# A helical minibinder against a bacterial PhoH-like protein

The surface covered by the binder on this bacterial PhoH-like protein ran across several helices and onto a neighbouring strand. Aromatic and aliphatic side chains lay there among acidic and basic ones, and a 64-residue minibinder set two helices against them.

Target sequence: MILTHRGRRVAPKTRNQKAYTDAIRNHQVVFGVGPAGTGKTYLAVALAVDALNRGEVNRIILTRPAVEAGESLGFLPGDVMAKVDPYFRPLYDALYEMIDPAKFGGHLERGTIEVAPLAFMRGRTLNDAFVILDEAQNTSPQQMKMFLTRLGFGSKMVITGDATQVDLPRGQGSGLDDAQRTLSGVDGVAFVRLKRDDIVRSDLVMRIVDAYEQAGDPSGAS

Starting binder sequence: MSLEEELREINRFLQRIYRRFMRRLAELAGRASPEELAEYVRQQAYLLRRLYEKLVEEVRRRNQ

The predicted pose of the binder on its target:
């Protein structure tokens, strides 16, 4: 049983979420593909923290491909924070939900938890680590191959992405799409698809949505 | 134990984490593009800001 640092239960809430978490437990490399809000990154982070707490790995590494923010950054701290906040909030808020802030700070200080762009993985062998590559739709095939070949002893990789967010140049697939074609059927590698039906919302939000759907769908199909 | 003293302790803690980030950045200088190094800086800035916010929140909760 996995708990947030404030004691809330973390468990898969849909059939596909269960298949995803089971795949992560049973395979060294798992691809979780689906839209935002399906829990693909959140559940991976929860399982990474659980593995660290159980001593199954010595490190957590969270990585993603570098993306242009659309403008050059200055070195002024306040300006940097304003420009990057919306892009990073969902990934890192999962960490802060799972780990007491003081303990998380300690992990950052010691390097037990590392957050770094994908390029920082080059030339490394990642042993005894739970590694999460997020936003994988934004990798090239070469970047994905570079990442996957960093897999070391006692390690696990979870690759998350949203294939519907990729708008690639014609005739070019993302590293995520390329990996699905190339690695299909490879032992130790699993692919799990999460769908819009797997998006879990708060009980209040669901009640609001249900109320609007009932009011806006009088056709008798309801 | 005062709020000011607790904020100073948080700042010292964040400074230690910041020094580790800068050491890591220096180790990778010359092996990563300027764009990749800038992305690392952005990630660490976000982490430190959020950590500060969460630690201050905990201090205020304890004093209520």
């Amino acid at each position: 049983m996995i708990l947030t640092h404030r004691g809330r239960r973390v468990a898969p809430k849909t059939r596909n979420q269960k298949a995803y978490t089971d795949a992560i437990r049973n395979h060294q490399v798992v691809f979780g593909v689906g839209p935002a809000g399906t829990g693909k990154t959140y559940l991976a982070v929860a399982l990474a923290v659980d593995a660290l707490n159980r001593g199954e790995v010595n490190r957590i590494i969270l990585t993603r491909p570098a993306v242009e923010a659309g403008e050059s950054l200055g070195f002024l701290p306040g300006d940097v924070m304003a420009k990057v906040d919306p892009y990073f909030r969902p990934l890192y808020d999962a960490l802060y939900e799972m780990i007491d802030p003081a303990k998380f700070g300690g992990h950052l200080e010691r390097g037990t938890i590392e957050v770094a762009p994908l390029a920082f993985m080059r030339g490394r062998t990642l042993n005894d680590a739970f590694v999460i590559l997020d936003e994988a739709q934004n990798t090239s095939p070469q970047q994905m191959k570079m990442f996957l070949t960093r897999l070391g002893f006692g390690s696990k990789m979870v690759i998350t992405g949203d294939a519907t967010q990729v708008d690639l140049p014609r005739g070019q697939g993302s590293g995520l799409d390329d990996a699905q074609r190339t690695l299909s059927g490879v032992d130790g590698v699993a692919f799990v698809r999460l769908k819009r039906d797997d998006i879990v919302r708060s009980d209040l939000v669901m009640r609001i949505v249900d109320a609007y759907e009932q009011a806006g769908d009088p056709s008798g199909a309801s | 134990m005062s709020l000011e003293e607790e904020l100073r302790e948080i700042n010292r803690f964040l400074q230690r984490i910041y020094r580790r980030f800068m050491r890591r950045l220096a180790e990778l200088a010359g092996r990563a593009s300027p764009e990749e190094l800038a992305e690392y800086v952005r990630q660490q800035a976000y982490l430190l800001r959020r950590l500060y916010e969460k630690l201050v929140e905990e201090v205020r909760r304890r004093n209520q």

All structures and effects on binding were computed rather than measured. Each mutant was built on and compared with the working design, the best binder so far, and its edits were carried forward only if it did better. Edits always refer to the binder, and target residues are identified as such.

## 1. R16H and R49Y

With R16H and R49Y, the binder was predicted to hold the target far less firmly. R16, on the first helix, had formed a salt bridge with target E109, while R49, on the second, had paired with target D85 and leaned against target M81. The mutant could not be placed reliably. Removing two positive charges from acidic partners was a plausible cause, though their separate costs were unknown.

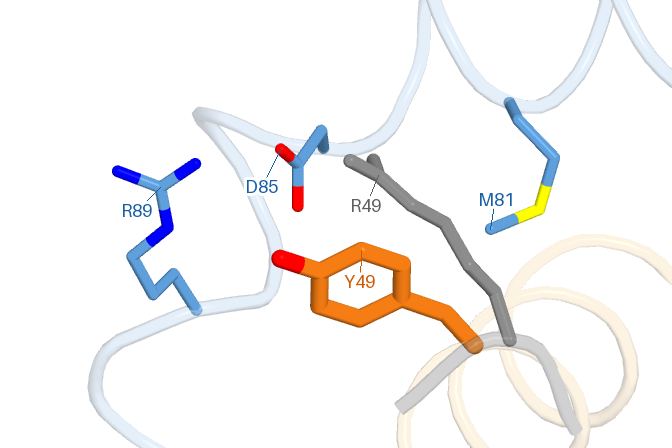
R49Y is overlaid on the earlier pose, with the old side chain gray, the new one orange and target M81, D85 and R89 blue. These views use one predicted model apiece and draw its polar contacts as dashes; some don't hold up in repeat predictions, and the text doesn't count them.

## 2. I17S and Q44Y

The pair I17S and Q44Y amounted to a large loss in predicted binding. I17 had rested on target G105, L108 and E109, and Q44 had hydrogen-bonded to the backbone of target V115. No dependable binding mode remained. Serine offered less nonpolar surface, and tyrosine probably could not reproduce the amide's bond, so either could have been responsible.

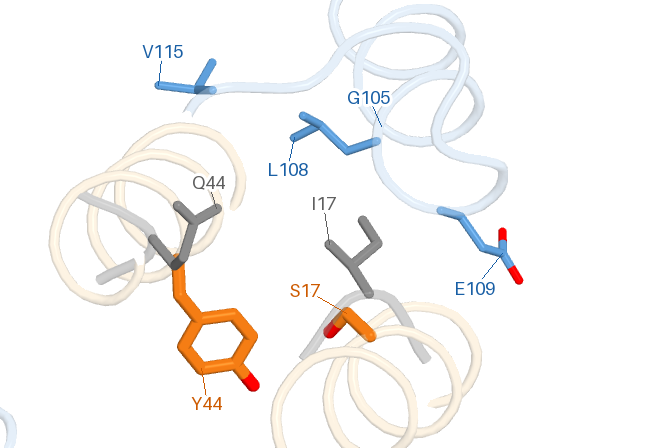
I17S and Q44Y are overlaid on the earlier pose beside target G105, L108, E109 and V115.

## 3. R24E

For R24E, predicted affinity went sharply down. R24, on the first helix, had made a salt bridge with target E114 despite lying near target R124, and the mutant had no well-defined position. The attraction to the acid apparently mattered more than any repulsion between the arginines, and reversal would have set two carboxylates together.

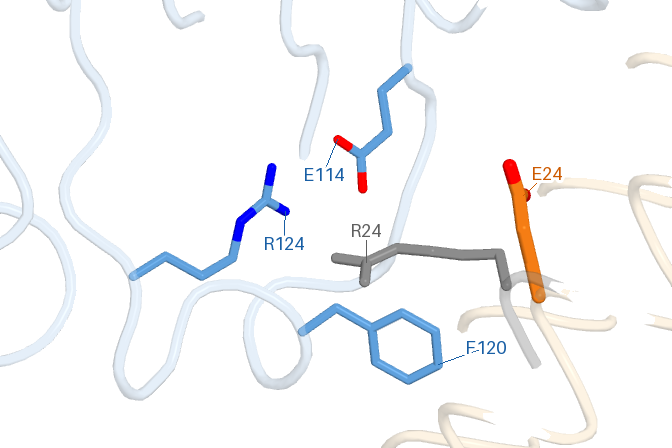
R24E is overlaid on the earlier pose near target E114, F120 and R124.

## 4. E36D

For this binder, E36D helped predicted binding, and it entered the working design. Both acids touched target A119 from the start of the second helix, while binder R42 lost a contact with target V84. The edit kept the charge and removed one methylene group, but the contacts did not explain the gain.

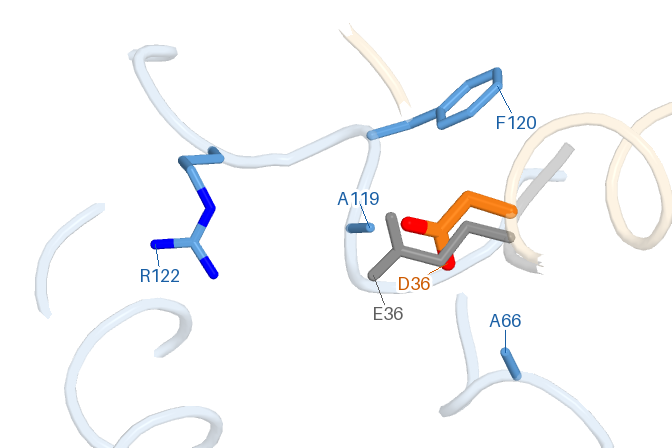
E36D is shown with target A66, A119, F120 and R122.

## 5. R50F and R61Q

With R50F and R61Q, the modelled grip on the target was much weaker. R50 had paired with target D93 and lain against target Y96, whereas R61 had sat near the like charge of target R6. The mutant's placement was uncertain. Neutralizing R61 should have eased a repulsion, which made the lost salt bridge the likelier, though unproven, cause.

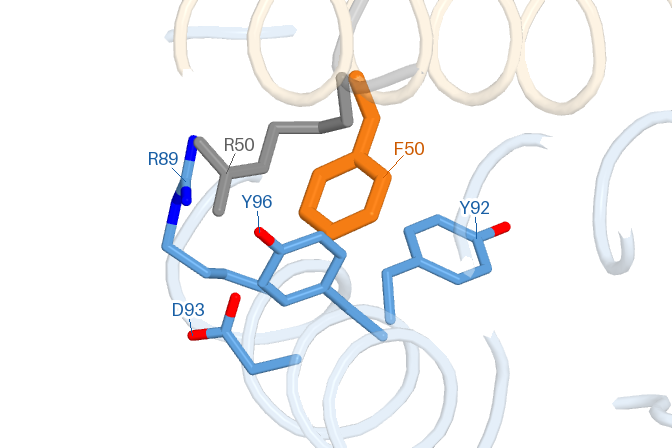
R50F is shown with target R89, Y92, D93 and Y96.

## 6. L37M and L47F

Together, L37M and L47F were a heavy loss for computed binding. L37 had only grazed target F120, but L47 had nestled among target Y92, F104 and V115. No convincing complex emerged. A rigid phenyl ring may have crowded that hydrophobic recess, although the methionine could also have contributed.

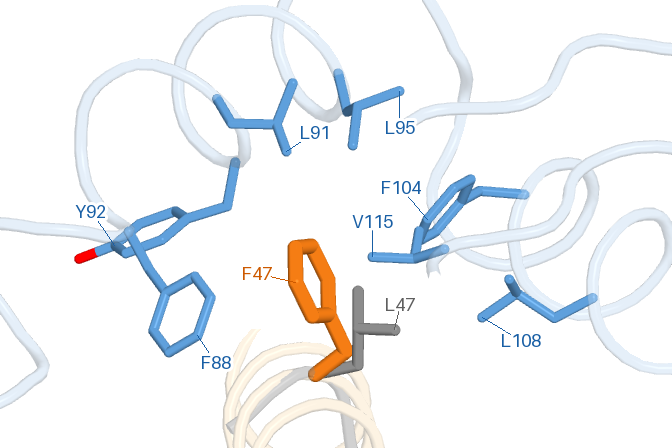
L47F is shown among target F88, Y92, F104, L108 and V115.

## 7. R42L and Q43E

Predicted affinity went up with R42L and Q43E, and both were kept. R42 had touched target F75, whereas leucine met the nonpolar target residues V80 and M81. Q43 had lain against target F88 and A116. Glutamate contacted target F88 and V115, formed a salt bridge with target R64 and hydrogen-bonded to target Y92.

Partly burying a carboxylate is costly, but these polar partners probably repaid that cost. Elsewhere, binder L47 reached target L108, while R50 and E58 came near the like charges of target R89 and D100, respectively. This mutant could not divide the credit between its edits.

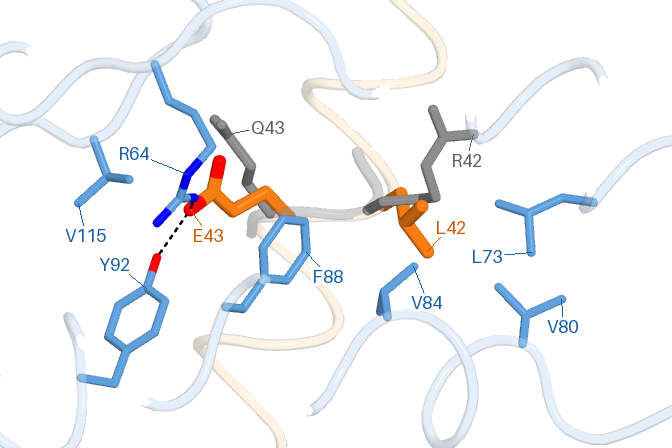
Q43E and R42L are shown with target R64, V80, V84, F88, Y92 and V115.

## 8. L47I and Y52K

L47I and Y52K helped modelled binding and joined the working design. Isoleucine kept the contacts with target Y92 and V115 but gave up target L108, which binder F21 now touched. Neither tyrosine nor lysine at position 52 made a lasting contact with the target. The gain may have come from subtle repacking or from an effect within the binder.

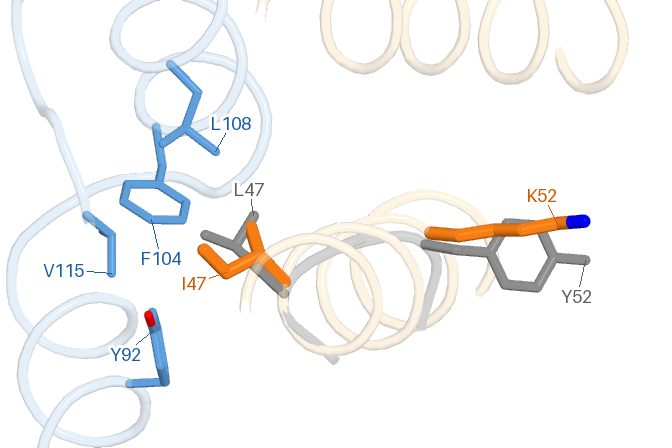
L47I and Y52K are shown with target Y92, F104, L108 and V115.

## 9. A32F, E39M, E43I and R50D

With A32F, E39M, E43I and R50D, the binder was expected to hold less firmly. Loop position 32 still touched target F120, M39 exchanged target V67 for P117, and D50 replaced a repulsion from target R89 with a hydrogen bond to target Y96. I43 retained nonpolar contacts but lost the bonds to target R64 and Y92, a plausible source of the decline. Binder A45 gained target M81, but L37 and L51 parted from target F120 and Y96, respectively, which may also have mattered.

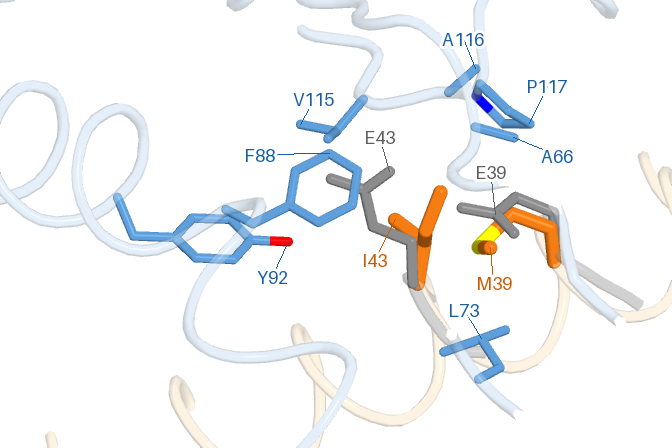
E43I and E39M are shown with target A66, F88, Y92, V115 and P117.

## 10. E43S

On its own, E43S was a loss for predicted binding. Serine still touched target F88 but gave up the salt bridge to target R64, the hydrogen bond to target Y92 and the contact with target V115. Binder E39 took over the pairing with target R64, evidently without making up the difference. Position 43 appeared to benefit from glutamate's combination of reach and charge.

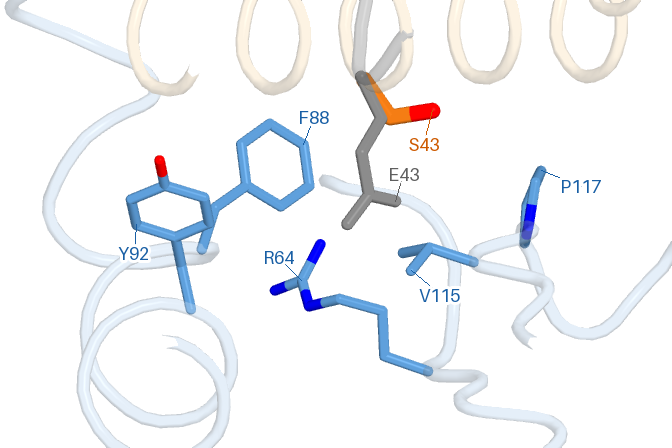
E43S is shown with target R64, F88, Y92, V115 and P117.

## 11. R20N, L37Q, L42F and R50K

Computed affinity fell steeply with R20N, L37Q, L42F and R50K. R20 had stretched along target E109, R110 and G111, L37 had met target F120, L42 had met target V80 and V84, and R50 had lain near target R89. The mutant yielded no trustworthy arrangement. Shorter reach at 20, polarity at 37 and bulk at 42 were all possible causes.

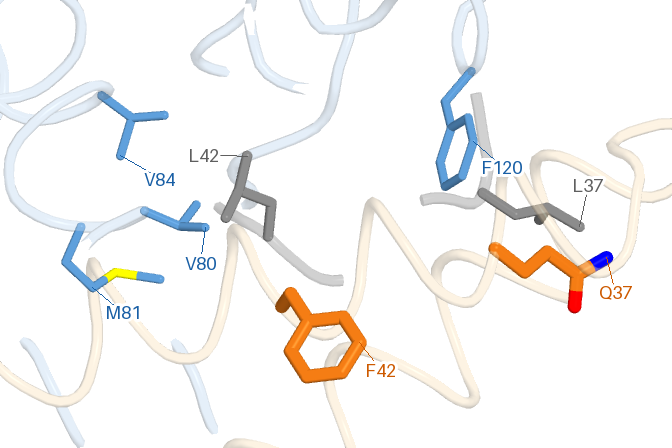
L42F and L37Q are overlaid on the earlier pose beside target V80, M81, V84 and F120.

## 12. Y40Q

For this binder, Y40Q severely hindered predicted binding. The tyrosine had covered target A116, P117 and F120 from the second helix, and without it the binder could not be positioned with confidence. Aromatic rings pack well against proline and phenylalanine, and a flexible polar amide was probably a poor substitute for that broad face.

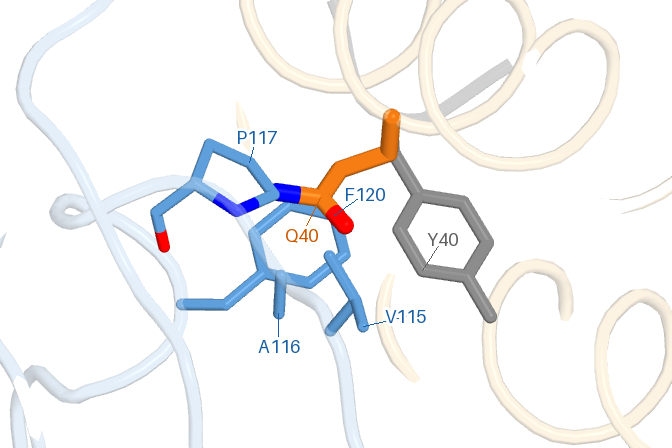
Y40Q is overlaid on the earlier pose beside target V115, A116, P117 and F120.

## 13. R24E and L51S

With R24E and L51S, the predicted hold was far weaker. R24 had paired with target E114, and L51 had rested on target Y96 and P101. The mutant's contacts were too uncertain to read. Because R24E alone had been very damaging earlier, the result said little about serine at 51.

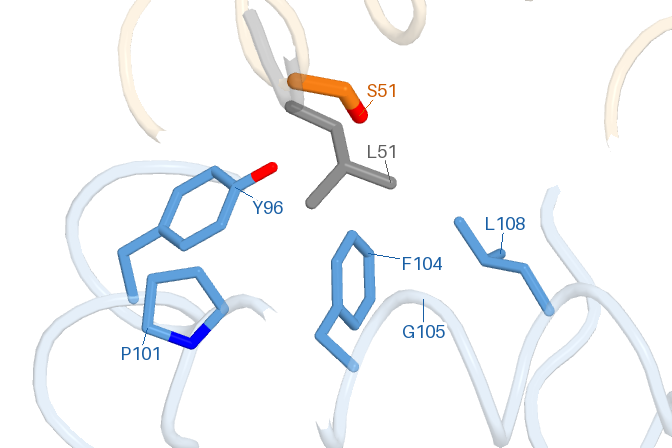
L51S is overlaid on the earlier pose near target Y96, P101, F104, G105 and L108.

## 14. D36L, Y46V, L51M and L55F

The set D36L, Y46V, L51M and L55F was a major loss for modelled binding. Y46 had contacted target M81, F88 and Y92 and hydrogen-bonded to target D85. D36 had touched target A119, and the two leucines had flanked target P101. No reliable complex was found. Valine could supply neither the ring nor the hydroxyl of Y46, making it a reasonable suspect among the four.

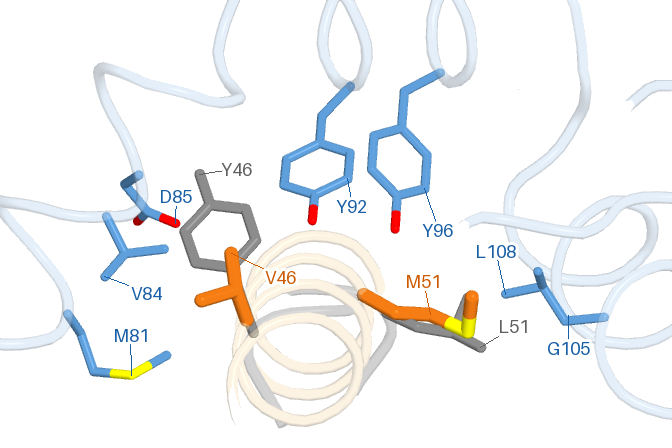
Y46V and L51M are shown with target M81, D85, Y92, Y96 and G105.

## 15. I17S, I47F, R49F and R50Y

Expected affinity dropped markedly with I17S, I47F, R49F and R50Y. I17 had touched target G105 and E109, I47 target Y92 and V115, and R49 target M81, while R50 had neighboured target R89. The binding mode was unresolved. Serine at 17 and phenylalanine at 47 had each appeared in an earlier setback, but neither was tested alone.

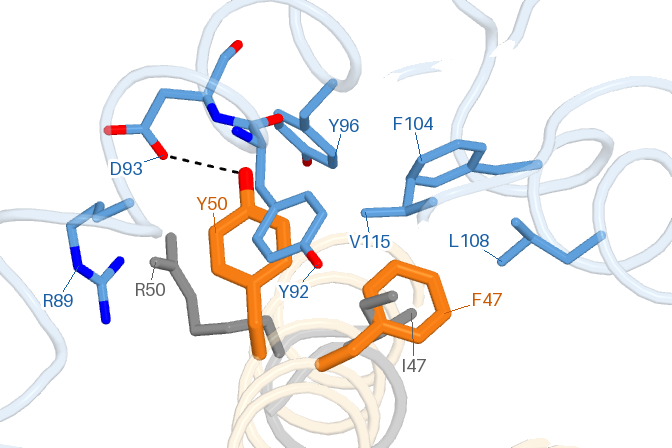
R50Y and I47F are shown with target R89, Y92, D93, Y96, F104 and V115.

## 16. R16K, R24V, L55Y and E58I

R16K, R24V, L55Y and E58I greatly hindered computed binding. R16 and R24 had paired with target E109 and E114, respectively, L55 had touched target P101 and A102, and E58 had lain near target D100. The mutant had no clear placement. Valine could not form the salt bridge at 24, consistent with the harm from R24E, though the other edits may have added to the loss.

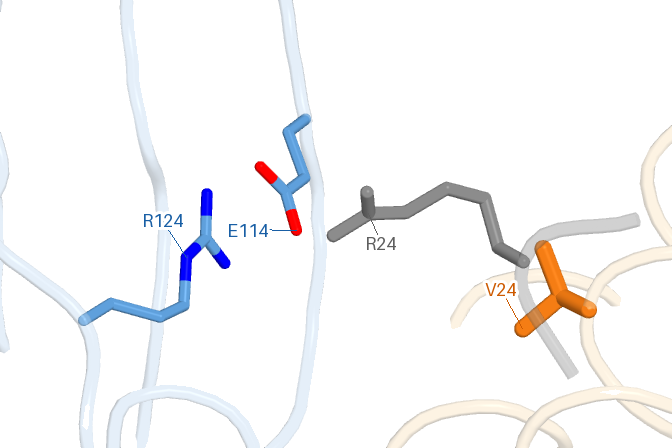
R24V is overlaid on the earlier pose near target E114 and R124.

## 17. R16K, E43F, Y46F and L51Y

With R16K, E43F, Y46F and L51Y, the binder held far less firmly in the prediction. No credible arrangement emerged, but the phenylalanines lacked the groups that had linked E43 to target R64 and Y92, and Y46 to target D85. Lysine also shortened the partner of target E109, and tyrosine added bulk beside target Y96 and P101. Lost polar bonds were one plausible explanation.

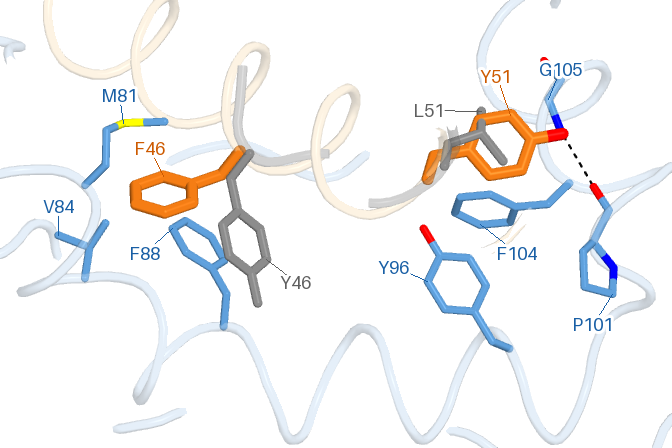
Y46F and L51Y are shown with target M81, F88, Y96, P101 and F104.

## 18. F13L, L28E, E39A and E58Q

Taken together, F13L, L28E, E39A and E58Q were a gain for predicted binding, and all were kept. L13 retained target G105 but not G106, E28 touched target F120 as leucine had, and A39 retained target A66 but not V67. Q58 replaced a like-charge encounter with a hydrogen bond to target D100 and also met target P101. That exchange was an appealing explanation, but it was not isolated.

Elsewhere, binder R20 and R24 gained hydrogen bonds to the backbones of target E109 and F120, respectively. Binder L42 shifted from target V80 to F88, and F21 left target L108.

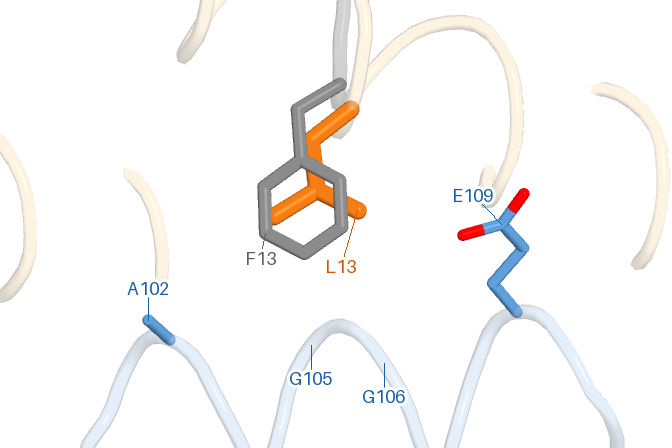
F13L is shown with target A102, G105, G106 and E109.

## The final design and the target's preferences

Mutant 18 was the best design overall, with a confidently modelled interface and far better predicted binding than the start. It carried F13L, L28E, E36D, E39A, R42L, Q43E, L47I, Y52K and E58Q.

Final binder sequence: MSLEEELREINRLLQRIYRRFMRRLAEEAGRASPEDLAAYVLEQAYILRRLKEKLVEQVRRRNQ

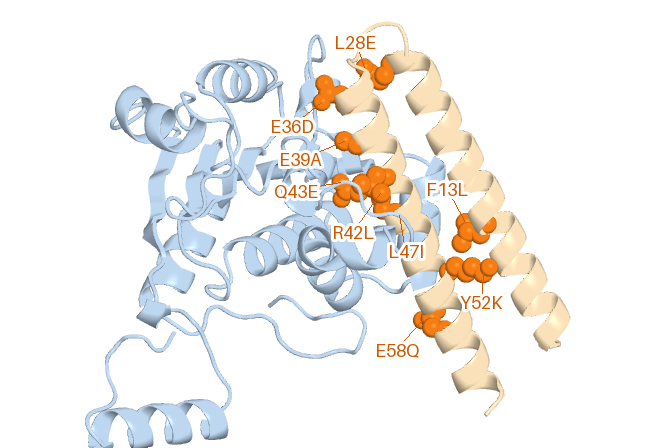
The final complex is shown with the target pale blue, the binder pale orange and side chains that differ from the start as orange spheres.

The predictions most clearly favored three binder residues whose replacement alone was costly: arginine at 24 facing target E114, an aromatic tyrosine at 40 over target P117 and F120, and glutamate at 43 reaching target R64 and Y92. They also preferred aspartate to glutamate at 36, for no evident reason.

Evidence from combined edits was less direct. It favored aliphatic side chains at binder positions 17, 42, 47, 51 and 55, tyrosine at 46 beside target D85, and arginines at 16, 20 and 50 near target E109 and D93. Glutamine appeared to suit position 44, against the backbone of target V115, and position 58, beside target D100.

The changes to avoid, by these predictions, were charge reversal at 24, loss of the ring at 40 and removal of the carboxylate at 43. More tentatively, they also disfavored serine at 17 and aromatic rings at 47, 49, 50 and 55.